# Nanobody variants against acyl carrier protein

The target was acyl carrier protein: MGIEEERYDANLDRVKKIVCDRLELDEDEVTLTSLFHEEHGSDSLQSIEILAALEADFDIEIDQSQLPRMVNVKGVYEVVAETIGW

The starting nanobody, numbered sequentially along its chain, was: QVQLQESGGGLVQPGGSLRLSCAASGFISSRAILSWVRQAPGEGREWVSSIHVSGGSTYYADSVKGRFTIARDNVKNTLYLLMDSLKSDDTAVYYCAKNESPRRGGRSKRYWGQGTQVTVSS

In silico complex, binder last:
């Protein structure tokens, strides 16, 4: 796990809250690596909605070429971190 | 509450073109994303294309990229899907959808239109 100390944990929590809101899941139902589609039943519309929610919350633009990486919380976090420069 | 109404569907031959419209009544937030989603009989929903209200960034599923164009007319409060080079695989009911991300502490809400049928058949 490439998670850094306290700052990383706060940002990860923020990302996870957004993802779980869009998937309509409790945070304890989702792990860092559990797959949104295969394990939690997400569809392609929910995937784009997660991307859009992250853009709005963090005030960033995420290129859609990143969608194949955004398949679990870990992937979403990495995309956001790279975009912002964490 | 926002109401969404699609139109412009119909029967077209392969290689043909259609323009779908989605008229929205009511306020559309600058934080909203507007989408086209399609569903063929007996299948799940398939996301087609989206556009951010603010900034106008567009997104396309790989299956339609280069053939479909999403556009929005802010003055008319209308979303469009321009479909070119239509294939039989594009046969489906097409829905427009609006998703708004609330400010802190709220759940996002999604609103759907009634759908318009597109049939691509020789």
């Amino acid at each position: 796990m490439g998670i850094e100390e306290e700052r990383y944990d706060a940002n990860l929590d923020r990302v996870k809250k957004i993802v779980c809101d869009r998937l309509e899941l409790d945070e304890d139902e989702v792990t860092l690596t559990s797959l949104f589609h295969e394990e939690h039943g997400s569809d392609s519309l929910q995937s784009i909605e997660i991307l859009a929610a992250l853009e709005a919350d963090f005030d960033i633009e995420i290129d859609q070429s990143q969608l194949p990486r955004m398949v679990n919380v870990k992937g979403v976090y990495e995309v956001v971190a790279e975009t912002i420069g964490w | 509450q926002v109401q969404l109404q699609e139109s412009g569907g119909g029967l077209v031959q392969p290689g043909g073109s259609l323009r779908l419209s989605c008229a929205a009544s009511g306020f559309i937030s600058s934080r909203a994303i507007l989408s086209w989603v399609r569903q063929a009989p007996g299948e799940g929903r398939e996301w087609v294309s989206s556009i951010h209200v603010s900034g106008g960034s567009t997104y396309y599923a790989d299956s339609v990229k280069g053939r479909f164009t999403i556009a929005r007319d802010n003055v008319k409060n209308t979303l469009y899907l321009l479909m070119d080079s239509l294939k039989s695989d594009d046969t489906a009911v097409y829905y427009c959808a609006k998703n708004e991300s609330p400010r802190r502490g709220g759940r996002s809400k999604r609103y759907w239109g009634q759908g318009t049928q597109v049939t691509v058949s020789s």

Every structure and every verdict on binding here came from computation, not measurement.

## CDR1 and CDR3

We begin with S to R at position 35, in CDR1, which was expected to reduce affinity sharply. S35 had only grazed target L45, and the variant could not be placed reliably on the target. Perhaps a long, charged side chain did not fit there.

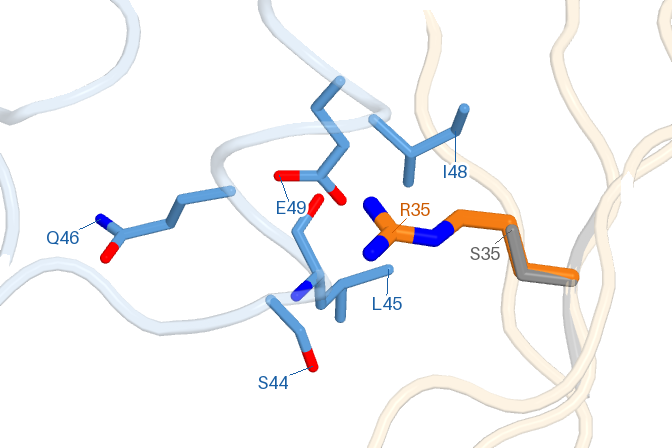
S to R at position 35, overlaid on the parent pose near target S44, L45 and E49, with the old side chain gray, the new orange and the target blue. Here and below, any dashes link polar atoms that lie close in one sampled model; the text counts only contacts that most of the models share.

Next, S to N at position 35 came with S to A at position 108, in CDR3. Predicted binding was greatly reduced, and no dependable complex emerged. Alanine lacks the hydroxyl with which S108 had hydrogen-bonded to target D21 and R22, but either change could have been responsible.

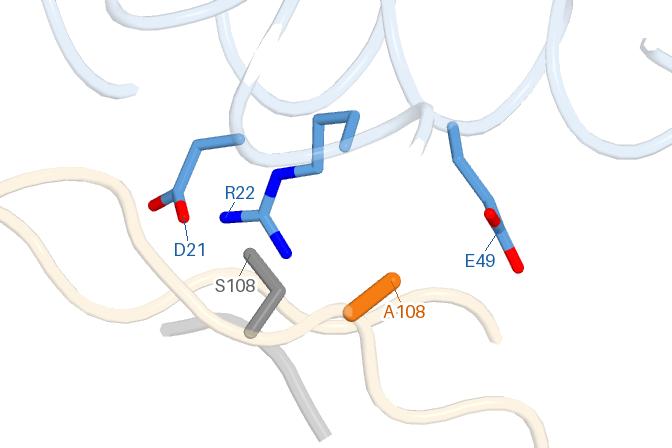
S to A at position 108, beside target D21, R22 and E49.

For G to V at position 106, the predicted effect was positive, and this variant became the parent sequence. Glycine had brushed target D21, valine held no lasting contact, and binder W47 lost a backbone hydrogen bond to target S44. The contacts did not explain the gain.

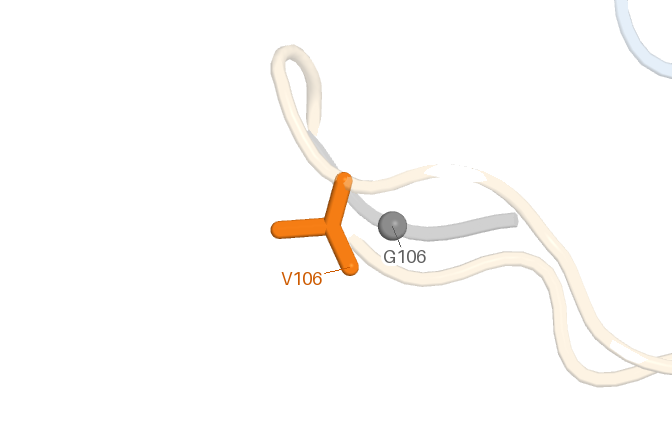
G to V at position 106, with no target residue close enough to show.

What about its neighbour? R to S at position 107 left predicted binding essentially unchanged and was not kept. Arginine had skimmed target C20, D21, L25 and D26, whereas serine skimmed only D21, so those light contacts apparently mattered little at this stage.

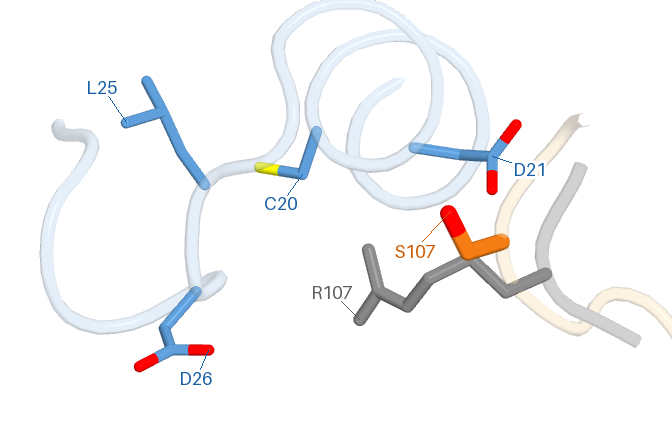
R to S at position 107, near target C20, D21, L25 and D26.

R to Y at position 107 had a strongly negative predicted effect, leaving the nanobody's placement uncertain. Since serine had been tolerated, the rigid bulk of the ring was a likelier cause than the loss of arginine's charge or faint contacts.

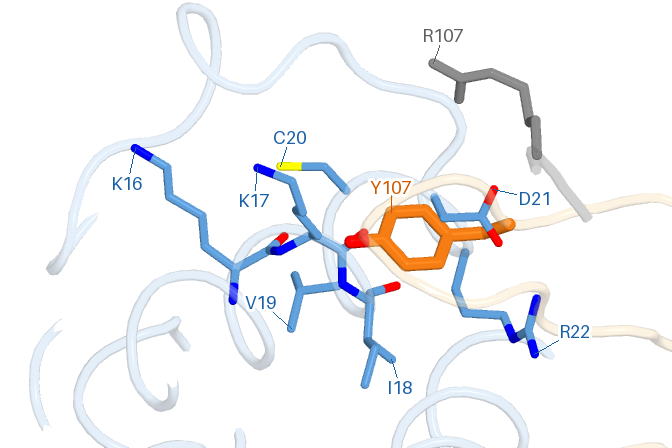
R to Y at position 107, overlaid on the parent pose near target K17, C20 and D21.

With S to I at position 108, predicted binding was much reduced, and the complex could not be modelled with confidence. This time the serine changed alone, suggesting that target D21 and R22 favored a small hydrogen-bonding partner over a branched hydrocarbon.

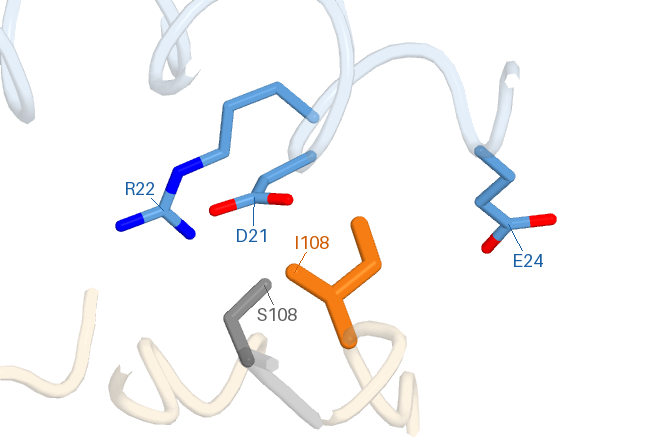
S to I at position 108, beside target D21, R22 and E24.

## Along the target helix around E49

One variant combined I to L at position 33 with Y to P at position 59, in CDR2. It was expected to reduce affinity severely, and it gave no trustworthy structure. I33 had rested on target A52, while Y59 had lain against I48, L51 and Q64 and hydrogen-bonded to E55. Proline offers neither that reach nor a hydroxyl and can distort a strand, though its effect was not isolated.

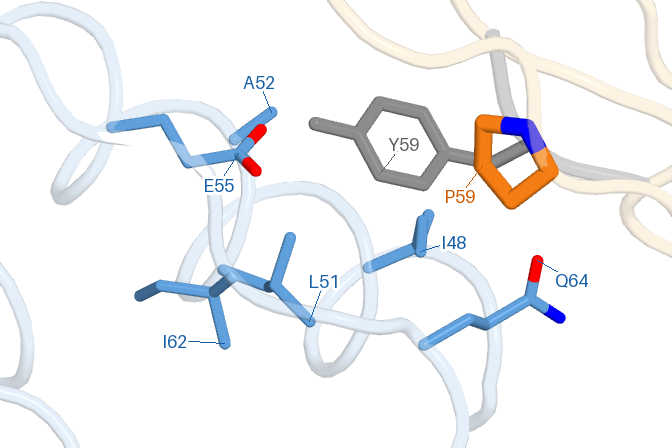
Y to P at position 59, overlaid on the parent pose near target I48, L51, E55 and Q64.

Back in CDR3, R to F at position 110 greatly reduced predicted binding. R110 had done two jobs, leaning on target L45 and forming a salt bridge with E49. Phenylalanine could in principle do only the first, which may be why no convincing complex appeared.

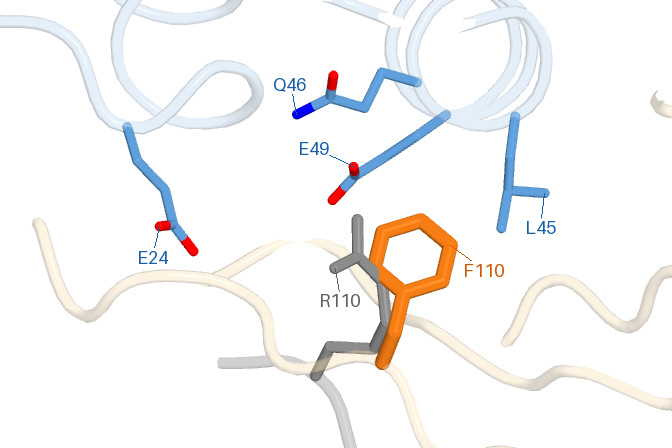
R to F at position 110, near target L45, Q46 and E49.

The predicted effect of R to Y at position 110 was also strongly negative, again without a reliable placement. A hydroxyl on the ring was apparently no substitute for a positive charge facing target E49.

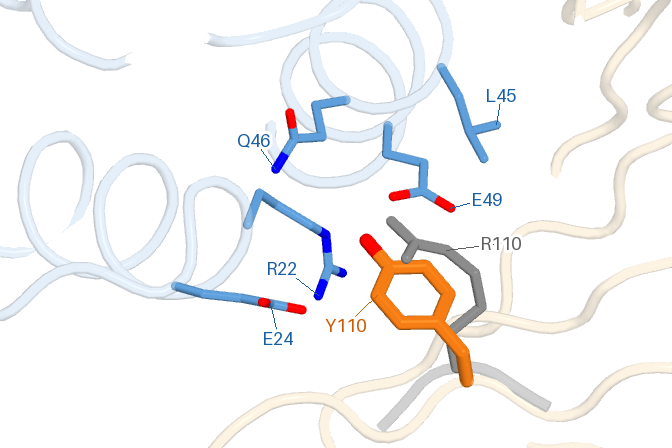
R to Y at position 110, overlaid on the parent pose near target L45 and E49.

## The arginines of CDR3

R to G at position 104 was expected to reduce affinity. R104 had lain against target R14 despite their like charges, and glycine kept no stable contact. Lost packing or a floppier loop may have outweighed any relief from repulsion.

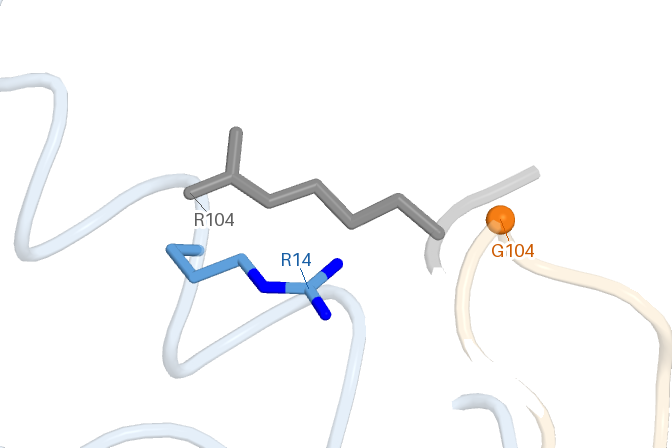
R to G at position 104, beside target R14.

Then came R to E at position 107 together with R to K at position 110. Predicted binding was reduced, and the binding geometry was unresolved. Glutamate may have been repelled by target D21 and D26, or lysine may have reached E49 less well than arginine; the pairing left this open.

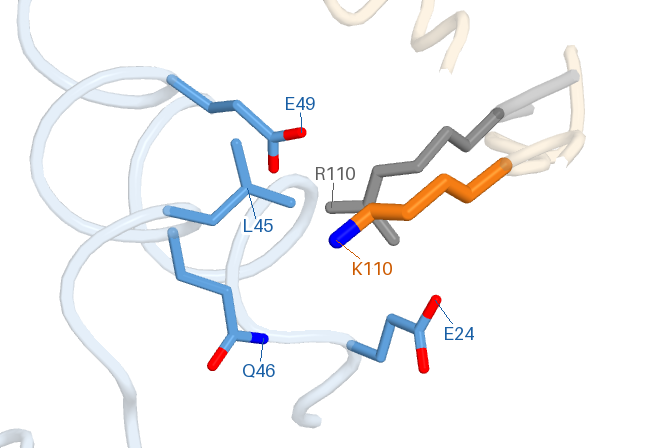
R to K at position 110, near target E24, L45 and E49.

For R to I at position 110, the predicted effect was heavily negative, with no credible bound structure. Isoleucine might suit target L45 but cannot pair with E49, so hydrophobic contact alone again seemed insufficient. The parent sequence still carried only the change at position 106.

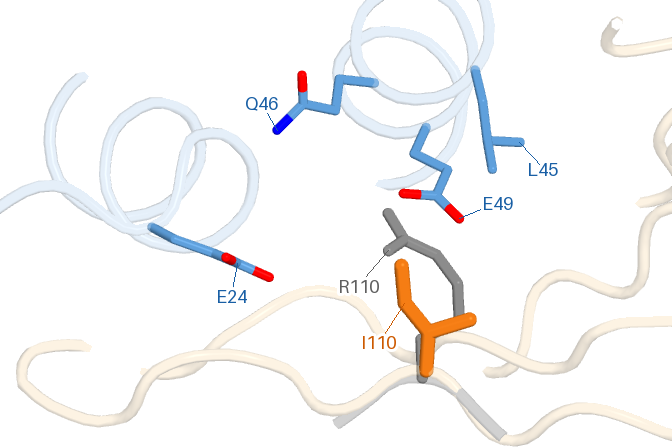
R to I at position 110, overlaid on the parent pose near target L45 and E49.

## The loops around target D21, R22 and E49

In CDR1, R to N at position 31 improved predicted binding and entered the parent sequence. Arginine had grazed target A56 and D57, whereas N31 made a backbone hydrogen bond to target R22, as binder N99 now did too. Binder I33 gained packing against E49, and Y59 against A52, while H52 lost its contacts with E55 and N99 its hydrogen bond to E49. The gain may have reflected this wider resettling.

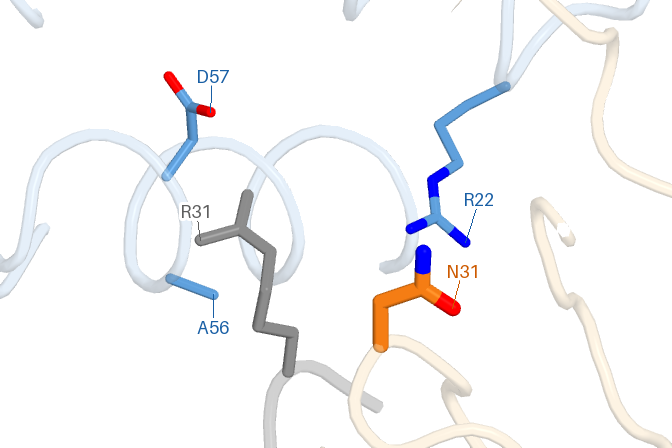
R to N at position 31, with target R22, A56 and D57.

R to P at position 104 was expected to enhance affinity, and it too was carried forward. By now R104 had no persistent target contact, and neither did proline. Binder R110 gained a backbone hydrogen bond to target E24 and packing against Q46, S108 rearranged its hydrogen bonds to D21, and R107 lost a salt bridge to E29. Proline may have stiffened the loop, which would also fit the setback with flexible glycine.

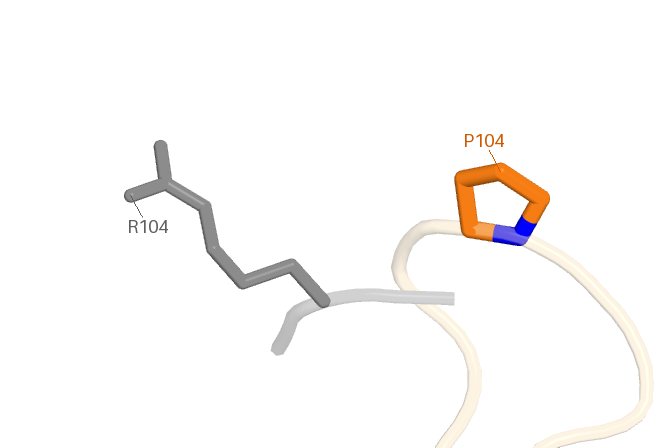
R to P at position 104, with the old binder overlaid on the new pose and no target residue close enough to show.

N to R at position 31 then arrived with G to N at position 55, in CDR2. The predicted effect was positive, and both joined the parent sequence. R31 kept the backbone hydrogen bond to target R22 despite their like charges, and N55 brushed A56, where glycine had held no contact. Binder I33 gained packing against R22, and G105 and V106 gained backbone hydrogen bonds to D21. Meanwhile, S108 lost some of its bonding to D21, and R110 its bond to E24. Neither change could take the credit alone.

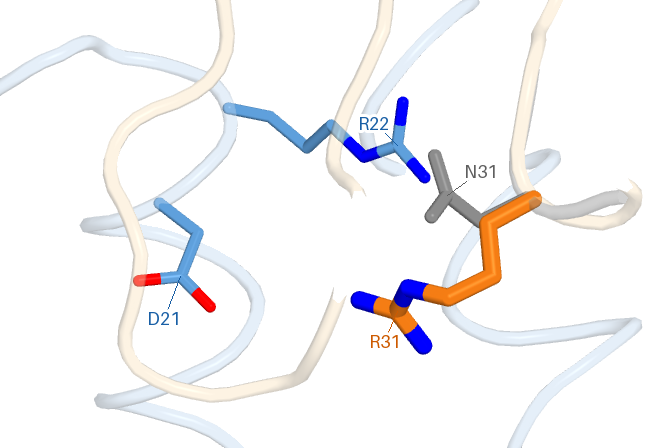
N to R at position 31, beside target D21 and R22.

Pairing S to R at position 50 with S to K at position 108 sharply reduced predicted binding and left no dependable model. S50 had lightly touched target L45 and I48, while S108 had hydrogen-bonded to the backbone of D21 and nestled against R22. Either site may have been too tight for a long, positive side chain.

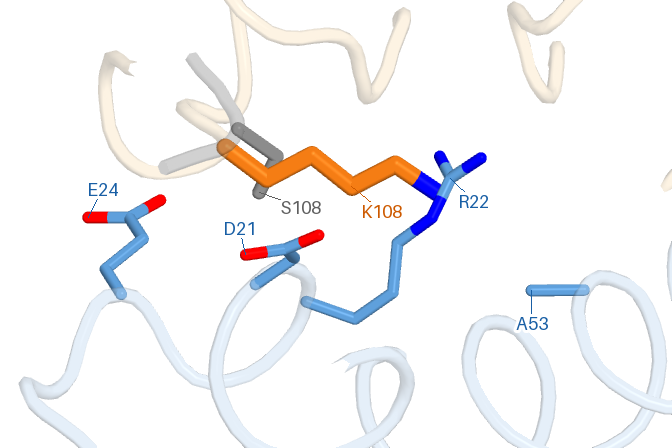
S to K at position 108, overlaid on the parent pose near target D21, R22 and E24.

R to Y at position 31 had a negative predicted effect. Tyrosine kept the backbone hydrogen bond to target R22 and removed the like-charge pairing, yet binder G105 lost its backbone bond to D21, and R107 a salt bridge to E29 present in this parent. The cost seemed to fall indirectly on CDR3.

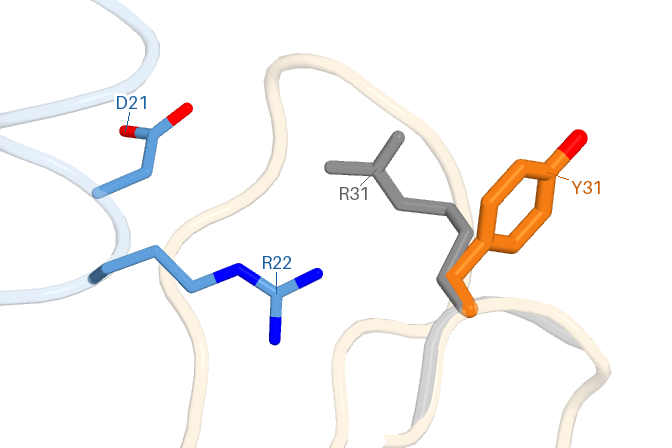
R to Y at position 31, beside target D21 and R22.

Tried on this newer parent sequence, R to Y at position 110 was expected to reduce affinity greatly. Tyrosine lay against target L45 and E49 and even hydrogen-bonded to E49, but the salt bridge was gone, as was the backbone bond from binder V106 to target D21. Even a well-placed neutral residue seemed unable to replace arginine.

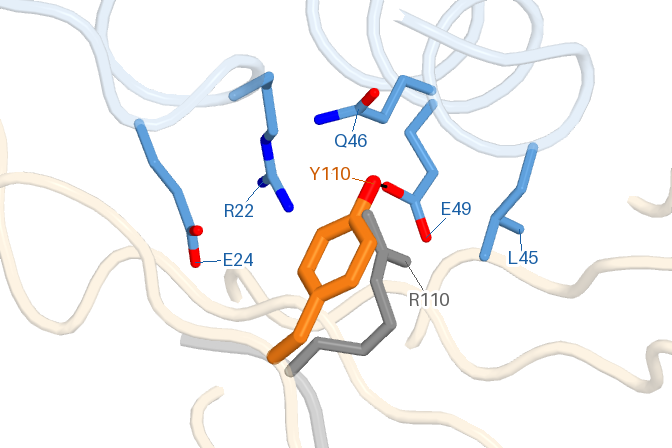
R to Y at position 110, with target L45, Q46 and E49.

## The interface as a whole

The best design overall was: QVQLQESGGGLVQPGGSLRLSCAASGFISSRAILSWVRQAPGEGREWVSSIHVSNGSTYYADSVKGRFTIARDNVKNTLYLLMDSLKSDDTAVYYCAKNESPRPGVRSKRYWGQGTQVTVSS

It carried G to N at position 55, R to P at position 104 and G to V at position 106, with position 31 back to arginine. Its predicted binding was greatly improved over the start, and its interface was modelled with confidence.

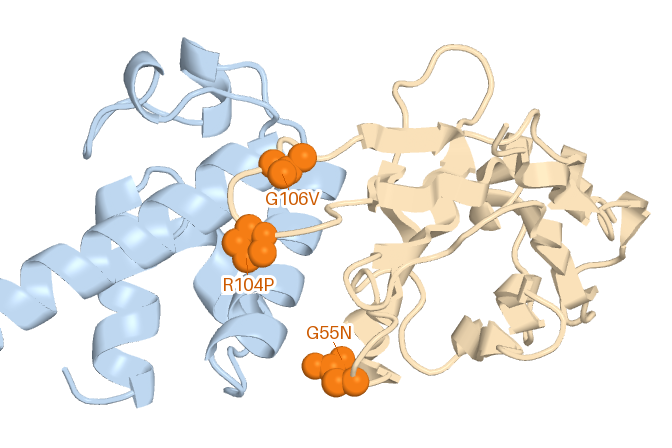
The whole complex, with the target pale blue, the binder pale orange and side chains differing from the start as orange spheres.

So what did this target want? Most clearly, the predictions favored arginine at binder position 110, resting on target L45 and pairing with E49, and a small hydrogen-bonding serine at 108, facing D21 and R22. Binder R31, N99, G105 and V106 added backbone hydrogen bonds to D21 or R22. R107 formed salt bridges with target D26 and E29, although serine had earlier been tolerated there, and proline was favored at 104 without contacting the target.

The favored model also covered the target helix with hydrophobic and aromatic side chains: binder V37, W47 and W112 on L45, I33 and H52 on A52, and Y59 across I48 and L51, hydrogen-bonded to E55. None of these was tested alone.

The predictions argued against neutral replacements at 110, bulky residues at 35 or 108, tyrosine at 31 or 107, and glycine at 104.